Designing a nanobody against a FlgD Ig-like domain

The target was a FlgD Ig-like domain-containing protein from unclassified Elusimicrobiota, possibly a single domain of it. The site was a patch of strands bordered by loops and a helix.

Target sequence: MAALAILCAGTLRAEGNPVQYLPGMAASGGLPREIITDLTNYPNPFDSRKPGMEGQTLISYMLAKDAKVSVEVYGLLGHRVRSWEFTAGANGGRQGSNLITWDGTNDAGRKVSKGGYLAQIVIETPETTVTAVRKIGVIH

Starting nanobody: EVQLVESGGGLVQAGGSLRLSCVASGITDGLYAMAWYRQPPGNERDWVATILGDLTYYADSVKGRFTVSRDNAKNTLYLQMNSLEPEDTATYYCWDMLRQIWGQGTLVTVSS

The predicted pose of the binder on its target:
Amino acid sequence: MAALAILCAGTLRAEGNPVQYLPGMAASGGLPREIITDLTNYPNPFDSRKPGMEGQTLISYMLAKDAKVSVEVYGLLGHRVRSWEFTAGANGGRQGSNLITWDGTNDAGRKVSKGGYLAQIVIETPETTVTAVRKIGVIH
Amino acid sequence: EVQLVESGGGLVQAGGSLRLSCVASGITDGLYAMAWYRQPPGNERDWVATILGDLTYYADSVKGRFTVSRDNAKNTLYLQMNSLEPEDTATYYCWDMLRQIWGQGTLVTVSS
Repeated sequence: MAALAILCAGTLRAEGNPVQYLPGMAASGGLPREIITDLTNYPNPFDSRKPGMEGQTLISYMLAKDAKVSVEVYGLLGHRVRSWEFTAGANGGRQGSNLITWDGTNDAGRKVSKGGYLAQIVIETPETTVTAVRKIGVIH
Repeated sequence: EVQLVESGGGLVQAGGSLRLSCVASGITDGLYAMAWYRQPPGNERDWVATILGDLTYYADSVKGRFTVSRDNAKNTLYLQMNSLEPEDTATYYCWDMLRQIWGQGTLVTVSS
């Protein structure tokens, strides 16, 4: 089942806008906050052939509450290259800060080609599903 | 093997300040992605602050009062807590996000 998300021609199918937040989801302290904020990755672009931390990108985001989260990386033509799933309350699905590392490998462990990629973060709550995306560059 | 030890907790009057420290041992390449969480009595752990590279992030309840920082030469993460309120009473934990390791916590009690 494809959801509509249009960041890559013909292959992004996420319903609704990427990175769109649901107004009225309040964080503690009063003002409405989105369920996911501050989605970023560093370095971006990254050179996956470098040793150590320079050969990885750190995908970081904040969640307003514990939630089930799926993270998938796609090539710009829509092929999935890597995925993770996280349970609510553990890293990846924890209220507050979350960090996932990607070393530029696909599900088979092979380095991907240089180019643009999309990280899609899907947050599942009982009320709704929220999708956020981040463009990631791989250089060599 | 990496271990994290928090210190600096204690009893403080409302309006006061404390600085918490989290010393990491077994680290040779620095503290890149670190967070503070707190667990009030009888409640779940709540996120407080995160440092990621040069970027810092704070929960709304602590913005403007707390500052996270680190000293990589000492392998130490800090949380400067000012203008403390009774609602800040909790056990404070540091978390190394990259290595997925928690410290054992330090208790902060803020009396009115």

None of these binders was made or tested; all structures and binding effects are predictions. Numbering runs sequentially along each chain, not by an antibody scheme.

In the starting model, the binder's framework residues Y37, W47 and W102 met the target's stretch from R94 to S97. Its CDR2 loop lay against target D38, M62 and S97, while CDR3 reached from target N91 and R94 to the nonpolar M53, L58 and L99. Each design was built on the best so far, called the working design.

1. The first design swapped Y to M at position 32, T to I at 50 and L to W at 52. Binder Y32 had no stable contact, T50 touched target M62 and hydrogen-bonded to target S97, and binder L52 grazed target L58, S60 and L99. Predicted affinity was far lower, with no reliable pose. Losing threonine's hydroxyl or adding tryptophan's bulk could have been responsible.

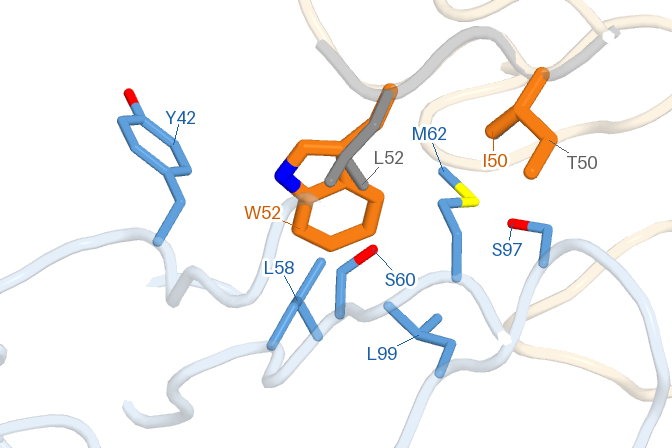
L to W at 52 and T to I at 50, overlaid on the earlier pose, with old side chains gray, new ones orange and target residues, including M62, S97 and L99, blue. The close-ups each come from a single predicted structure, whose polar contacts are dashed; the description keeps to bonds found in a majority of the models.

2. Next came Y to N at position 57, M to I at 97 and Q to D at 100. The tyrosine had rested on target D38 and M62, the methionine on target S97, N98 and L99, and the glutamine on target N91. Together the swaps were predicted to impair binding severely. The binder could not be placed confidently, and no single cause stood out.

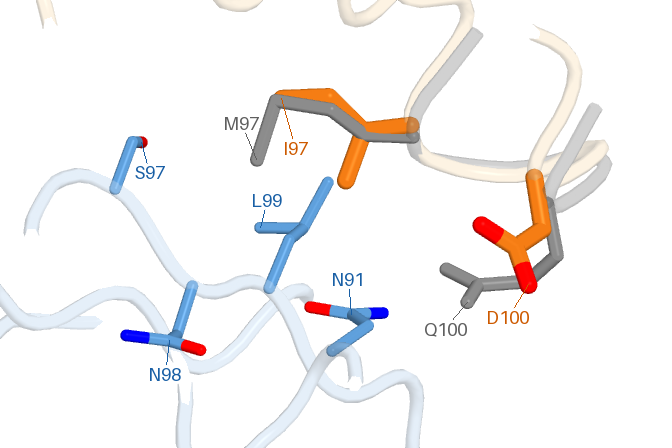
M to I at 97 and Q to D at 100, near target N91, S97, N98 and L99.

3. A lone swap, L to I at position 98, altered the side chain lying against target M53, L58 and L99. It was expected to reduce affinity, and the pose became uncertain. Isoleucine is as large as leucine but branches nearer the backbone, so shape probably mattered.

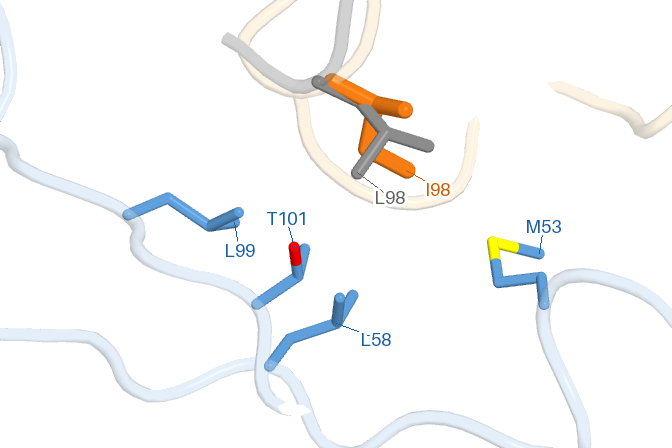
L to I at 98, beside target M53, L58, L99 and T101.

4. This design combined T to I at position 50, L to M at 52 and L to Y at 98. The old residues had, respectively, contacted target M62 and S97, brushed L58, S60 and L99, and leaned on M53, L58 and L99. It was far inferior by the score and lacked a dependable pose. Isoleucine's inability to keep the hydrogen bond to target S97 was one possible cause.

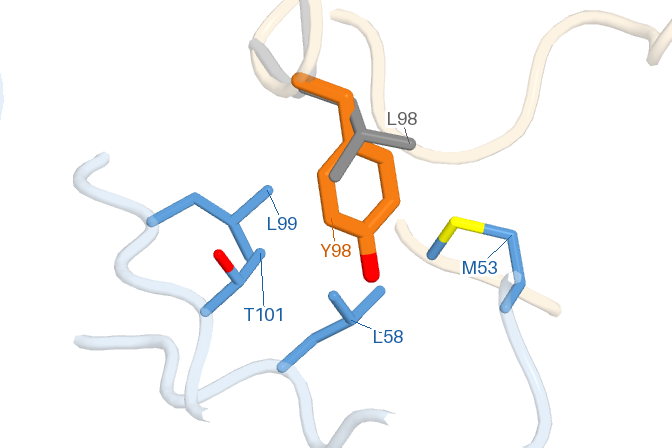
L to Y at 98, overlaid on the earlier pose near target M53, L58, L99 and T101.

5. The swaps were Y to L at position 32, A to M at 33 and L to V at 98. The tyrosine had no regular partner, the alanine skimmed target L99, and the leucine sat against target M53, L58 and L99. The set was predicted to be very damaging. No trustworthy pose emerged, so crowding at 33 and shorter reach at 98 were only guesses.

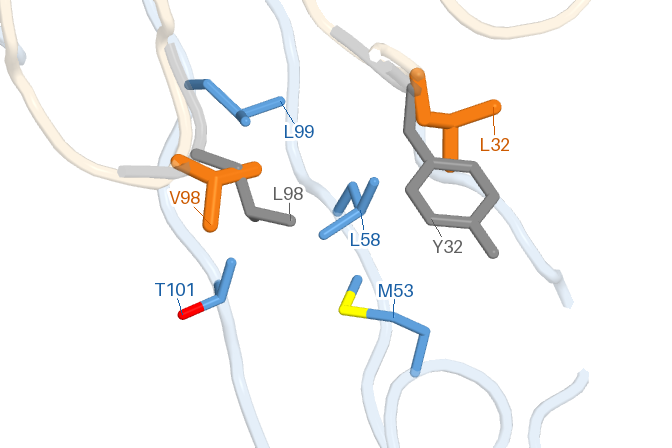
L to V at 98 and Y to L at 32, overlaid on the earlier pose near target M53, L58 and L99.

6. D to G at position 54 joined Y to N at 57 and Q to D at 100. The aspartate had made no lasting contact, the tyrosine had covered target D38 and M62, and the glutamine had met target N91. Predicted affinity was much higher, and this became the working design. Binder N57 hydrogen-bonded to target D38, while binder D100 only grazed target N91 and R94. Binder D46 and W47 gained hydrogen bonds to target Q95 and S97 respectively, and binder L52 settled onto target L99, though some packing on target S97 and M62 was lost. Better polar pairing may have helped, but no swap could be credited alone.

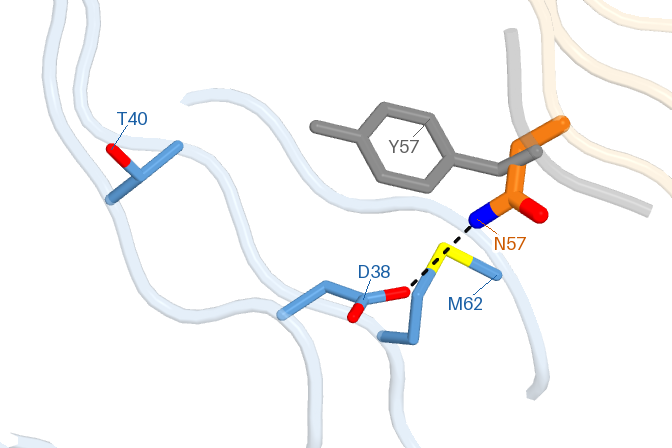
Y to N at 57, with target D38, T40 and M62.

7. T to S at position 50 removed a methyl group from a residue that both pressed against and hydrogen-bonded to target S97. The swap was predicted to impair binding. Serine kept the bond but lost the packing, and binder L52 eased off target L99, suggesting that threonine's methyl helped seat the loop.

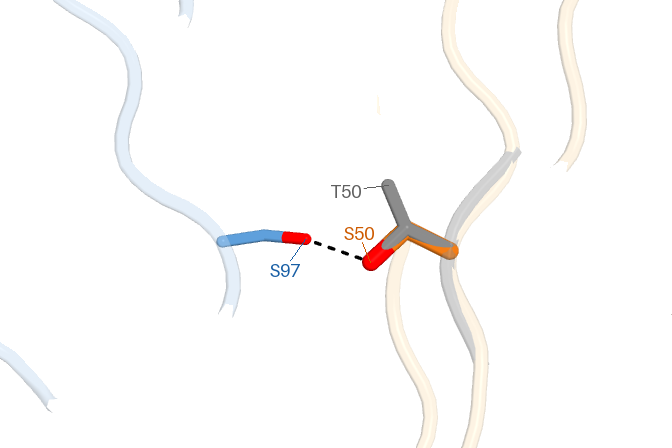
T to S at 50 beside target S97, with the old binder overlaid on the new pose.

8. Here T to I at position 50 came with L to W at 52 and M to F at 97. The original residues had touched target S97, target L99 and the target's S97 to L99 stretch, respectively. Expected affinity fell sharply, and the model found no convincing placement. The larger side chains may not have fitted against the strand, and the hydroxyl at 50 was again missing.

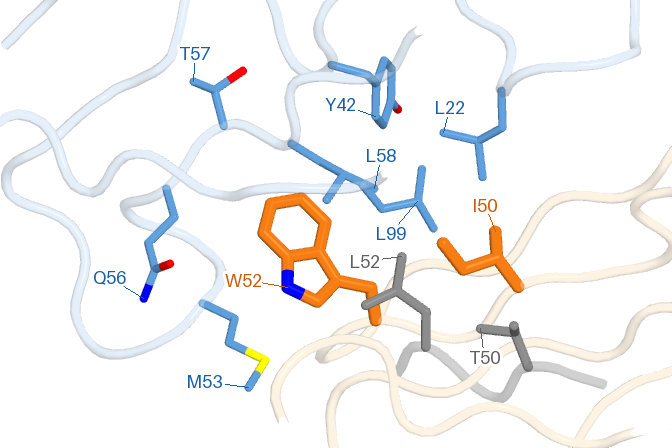
L to W at 52 and T to I at 50, with target residues including Y42, M53, L58 and L99.

9. L to Y at position 98 was tried alone, replacing a leucine that now rested on target M53 and L99. It was predicted to improve binding and was carried into the working design. Tyrosine lay against target M53, L58 and T101 and hydrogen-bonded to target Q56, although binder L52 loosened from target L99. The ring probably suited the nonpolar patch while the hydroxyl reached its polar rim. Design 4's trouble therefore likely lay in its other swaps.

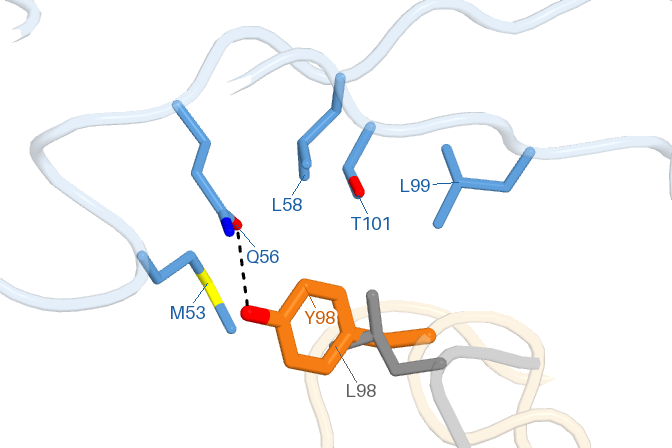
L to Y at 98, among target M53, Q56, L58, L99 and T101.

10. A to I at position 33 enlarged a residue that had only just reached target L99. The result was far inferior by the score. Isoleucine made fuller contact with that leucine, but binder W95 lost its packing on target S97. Extra bulk here may have disturbed the fit nearby.

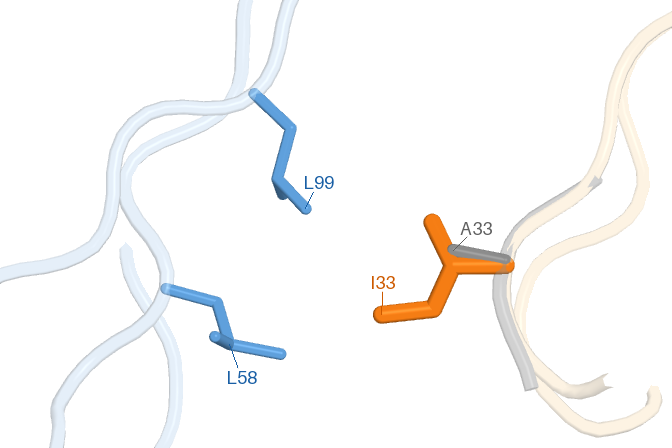
A to I at 33 near target L58 and L99, with the old binder overlaid on the new pose.

11. W to Y at position 95 replaced a ring system spanning target N91, R94 and S97. This was expected to reduce affinity greatly. Tyrosine hydrogen-bonded to target R94 but gave up the packing, so tryptophan's broad face seemed worth more than the new bond.

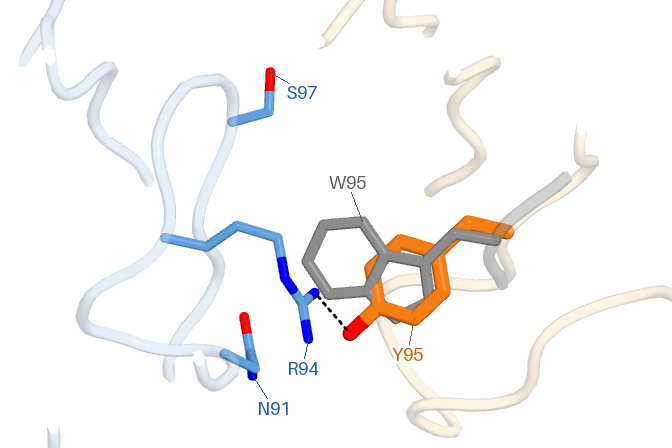
W to Y at 95, with target N91, R94 and S97.

12. This design swapped L to Y at position 55, N to Y at 57 and W to E at 95. The leucine had no consistent contact, the asparagine now only brushed target D38 and M62, and the tryptophan covered target N91, R94 and S97. Predicted affinity was far lower. Binder E95 formed a salt bridge with target R94, binder Y57 packed against target D38 and M62, and binder Y55 stayed unengaged. Target R94 also gained a hydrogen bond from binder Y37 but lost its packing with binder W102. Polar contacts apparently could not replace aromatic cover, though the other swaps may have contributed.

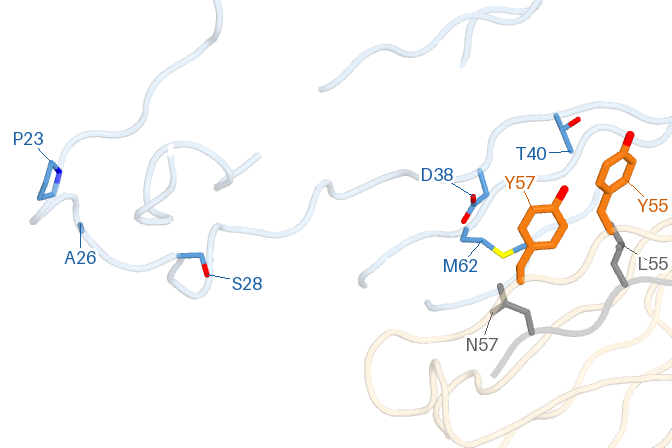
N to Y at 57 and L to Y at 55, with target residues including D38, T40 and M62.

13. W to S at position 95 put a small polar residue where the indole had met target N91, R94 and S97. It was predicted to be highly damaging. Serine held no stable contact, and new packing between binder W47 and target Q95 did not compensate, again pointing to a need for tryptophan's surface.

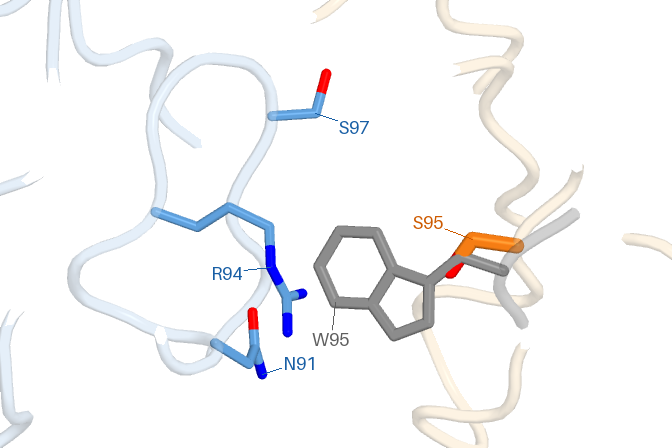
W to S at 95, with target N91, R94 and S97.

14. T to Y at position 50 was combined with L to Y at 52 and D to P at 100. The threonine had bonded to target S97, the leucine had grazed target S60 and L99, and the aspartate had skimmed target N91 and R94. The combination was predicted to impair binding heavily, leaving no credible pose. The rings may have crowded the strands, or proline may have bent CDR3.

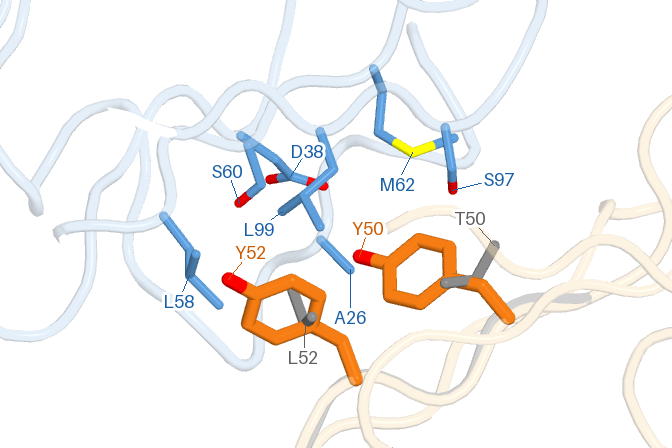
L to Y at 52 and T to Y at 50, overlaid on the earlier pose near target S60, M62, S97 and L99.

15. Y to D at position 98 exchanged the residue contacting target M53, Q56, L58 and T101 for a short acidic one. Predicted affinity dropped steeply, and the pose was unresolved. A charge is costly to bury, which probably made it a poor match for this largely nonpolar patch.

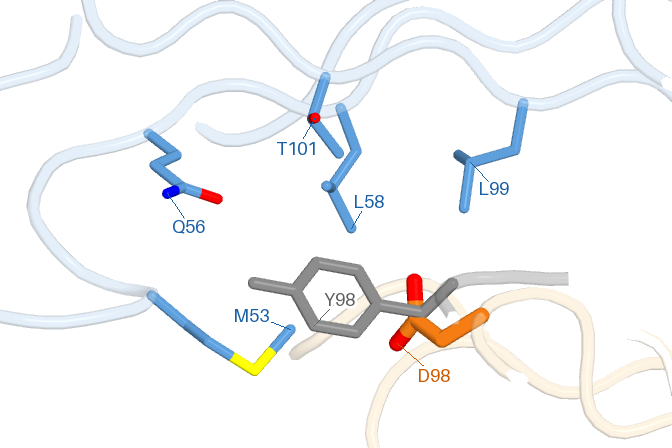
Y to D at 98, among target M53, Q56, L58, L99 and T101.

16. M to I at position 97 changed the side chain lying along target S97, N98 and L99. The swap was expected to reduce affinity drastically and gave no reliable pose. Flexible, unbranched methionine may have followed the strand in a way isoleucine could not, which could also explain design 2.

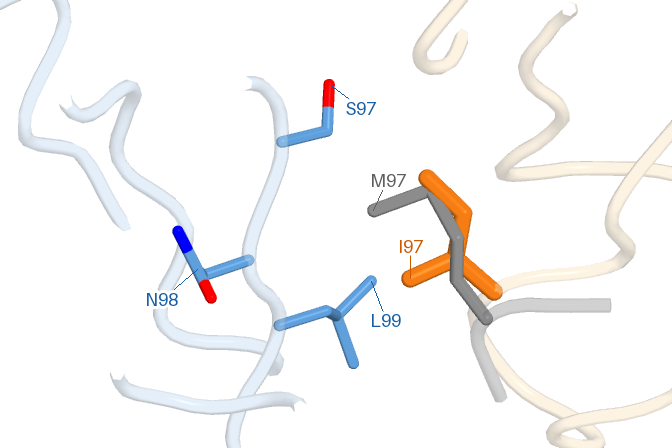
M to I at 97, beside target S97, N98 and L99.

The best overall was design 9, with a confidently modelled interface and far higher predicted affinity than the start. It carried D to G at position 54, Y to N at 57, L to Y at 98 and Q to D at 100.

Final nanobody: EVQLVESGGGLVQAGGSLRLSCVASGITDGLYAMAWYRQPPGNERDWVATILGGLTNYADSVKGRFTVSRDNAKNTLYLQMNSLEPEDTATYYCWDMYRDIWGQGTLVTVSS

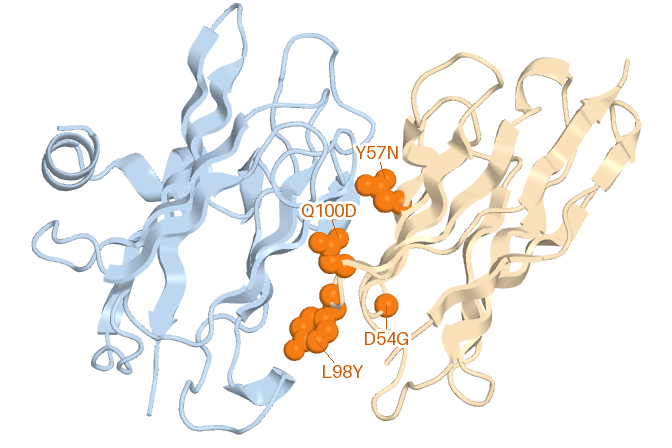
The final complex, with the target pale blue, the binder pale orange and side chains that differ from the start as orange spheres.

The predictions favored a binder that fitted closely along the target's R94 to L99 stretch. Binder Y37, W95 and W102 surrounded target R94 with aromatic rings, and every design replacing W95 fared much worse. Binder position 50 did best with threonine, offering target S97 both a hydroxyl and packing, and position 97 with unbranched methionine. At binder position 98, tyrosine was preferred, covering target M53 and L58 while bonding to target Q56. Binder Y32 shared that nonpolar patch in the final model, and binder W47 covered target M62 and G96. Binder G54, N57 and D100 were favored as a set. The predictions argued against bulk at binder position 33, isoleucine at 97 or 98, a negative charge at 98 and, less certainly, large rings at 50 and 52.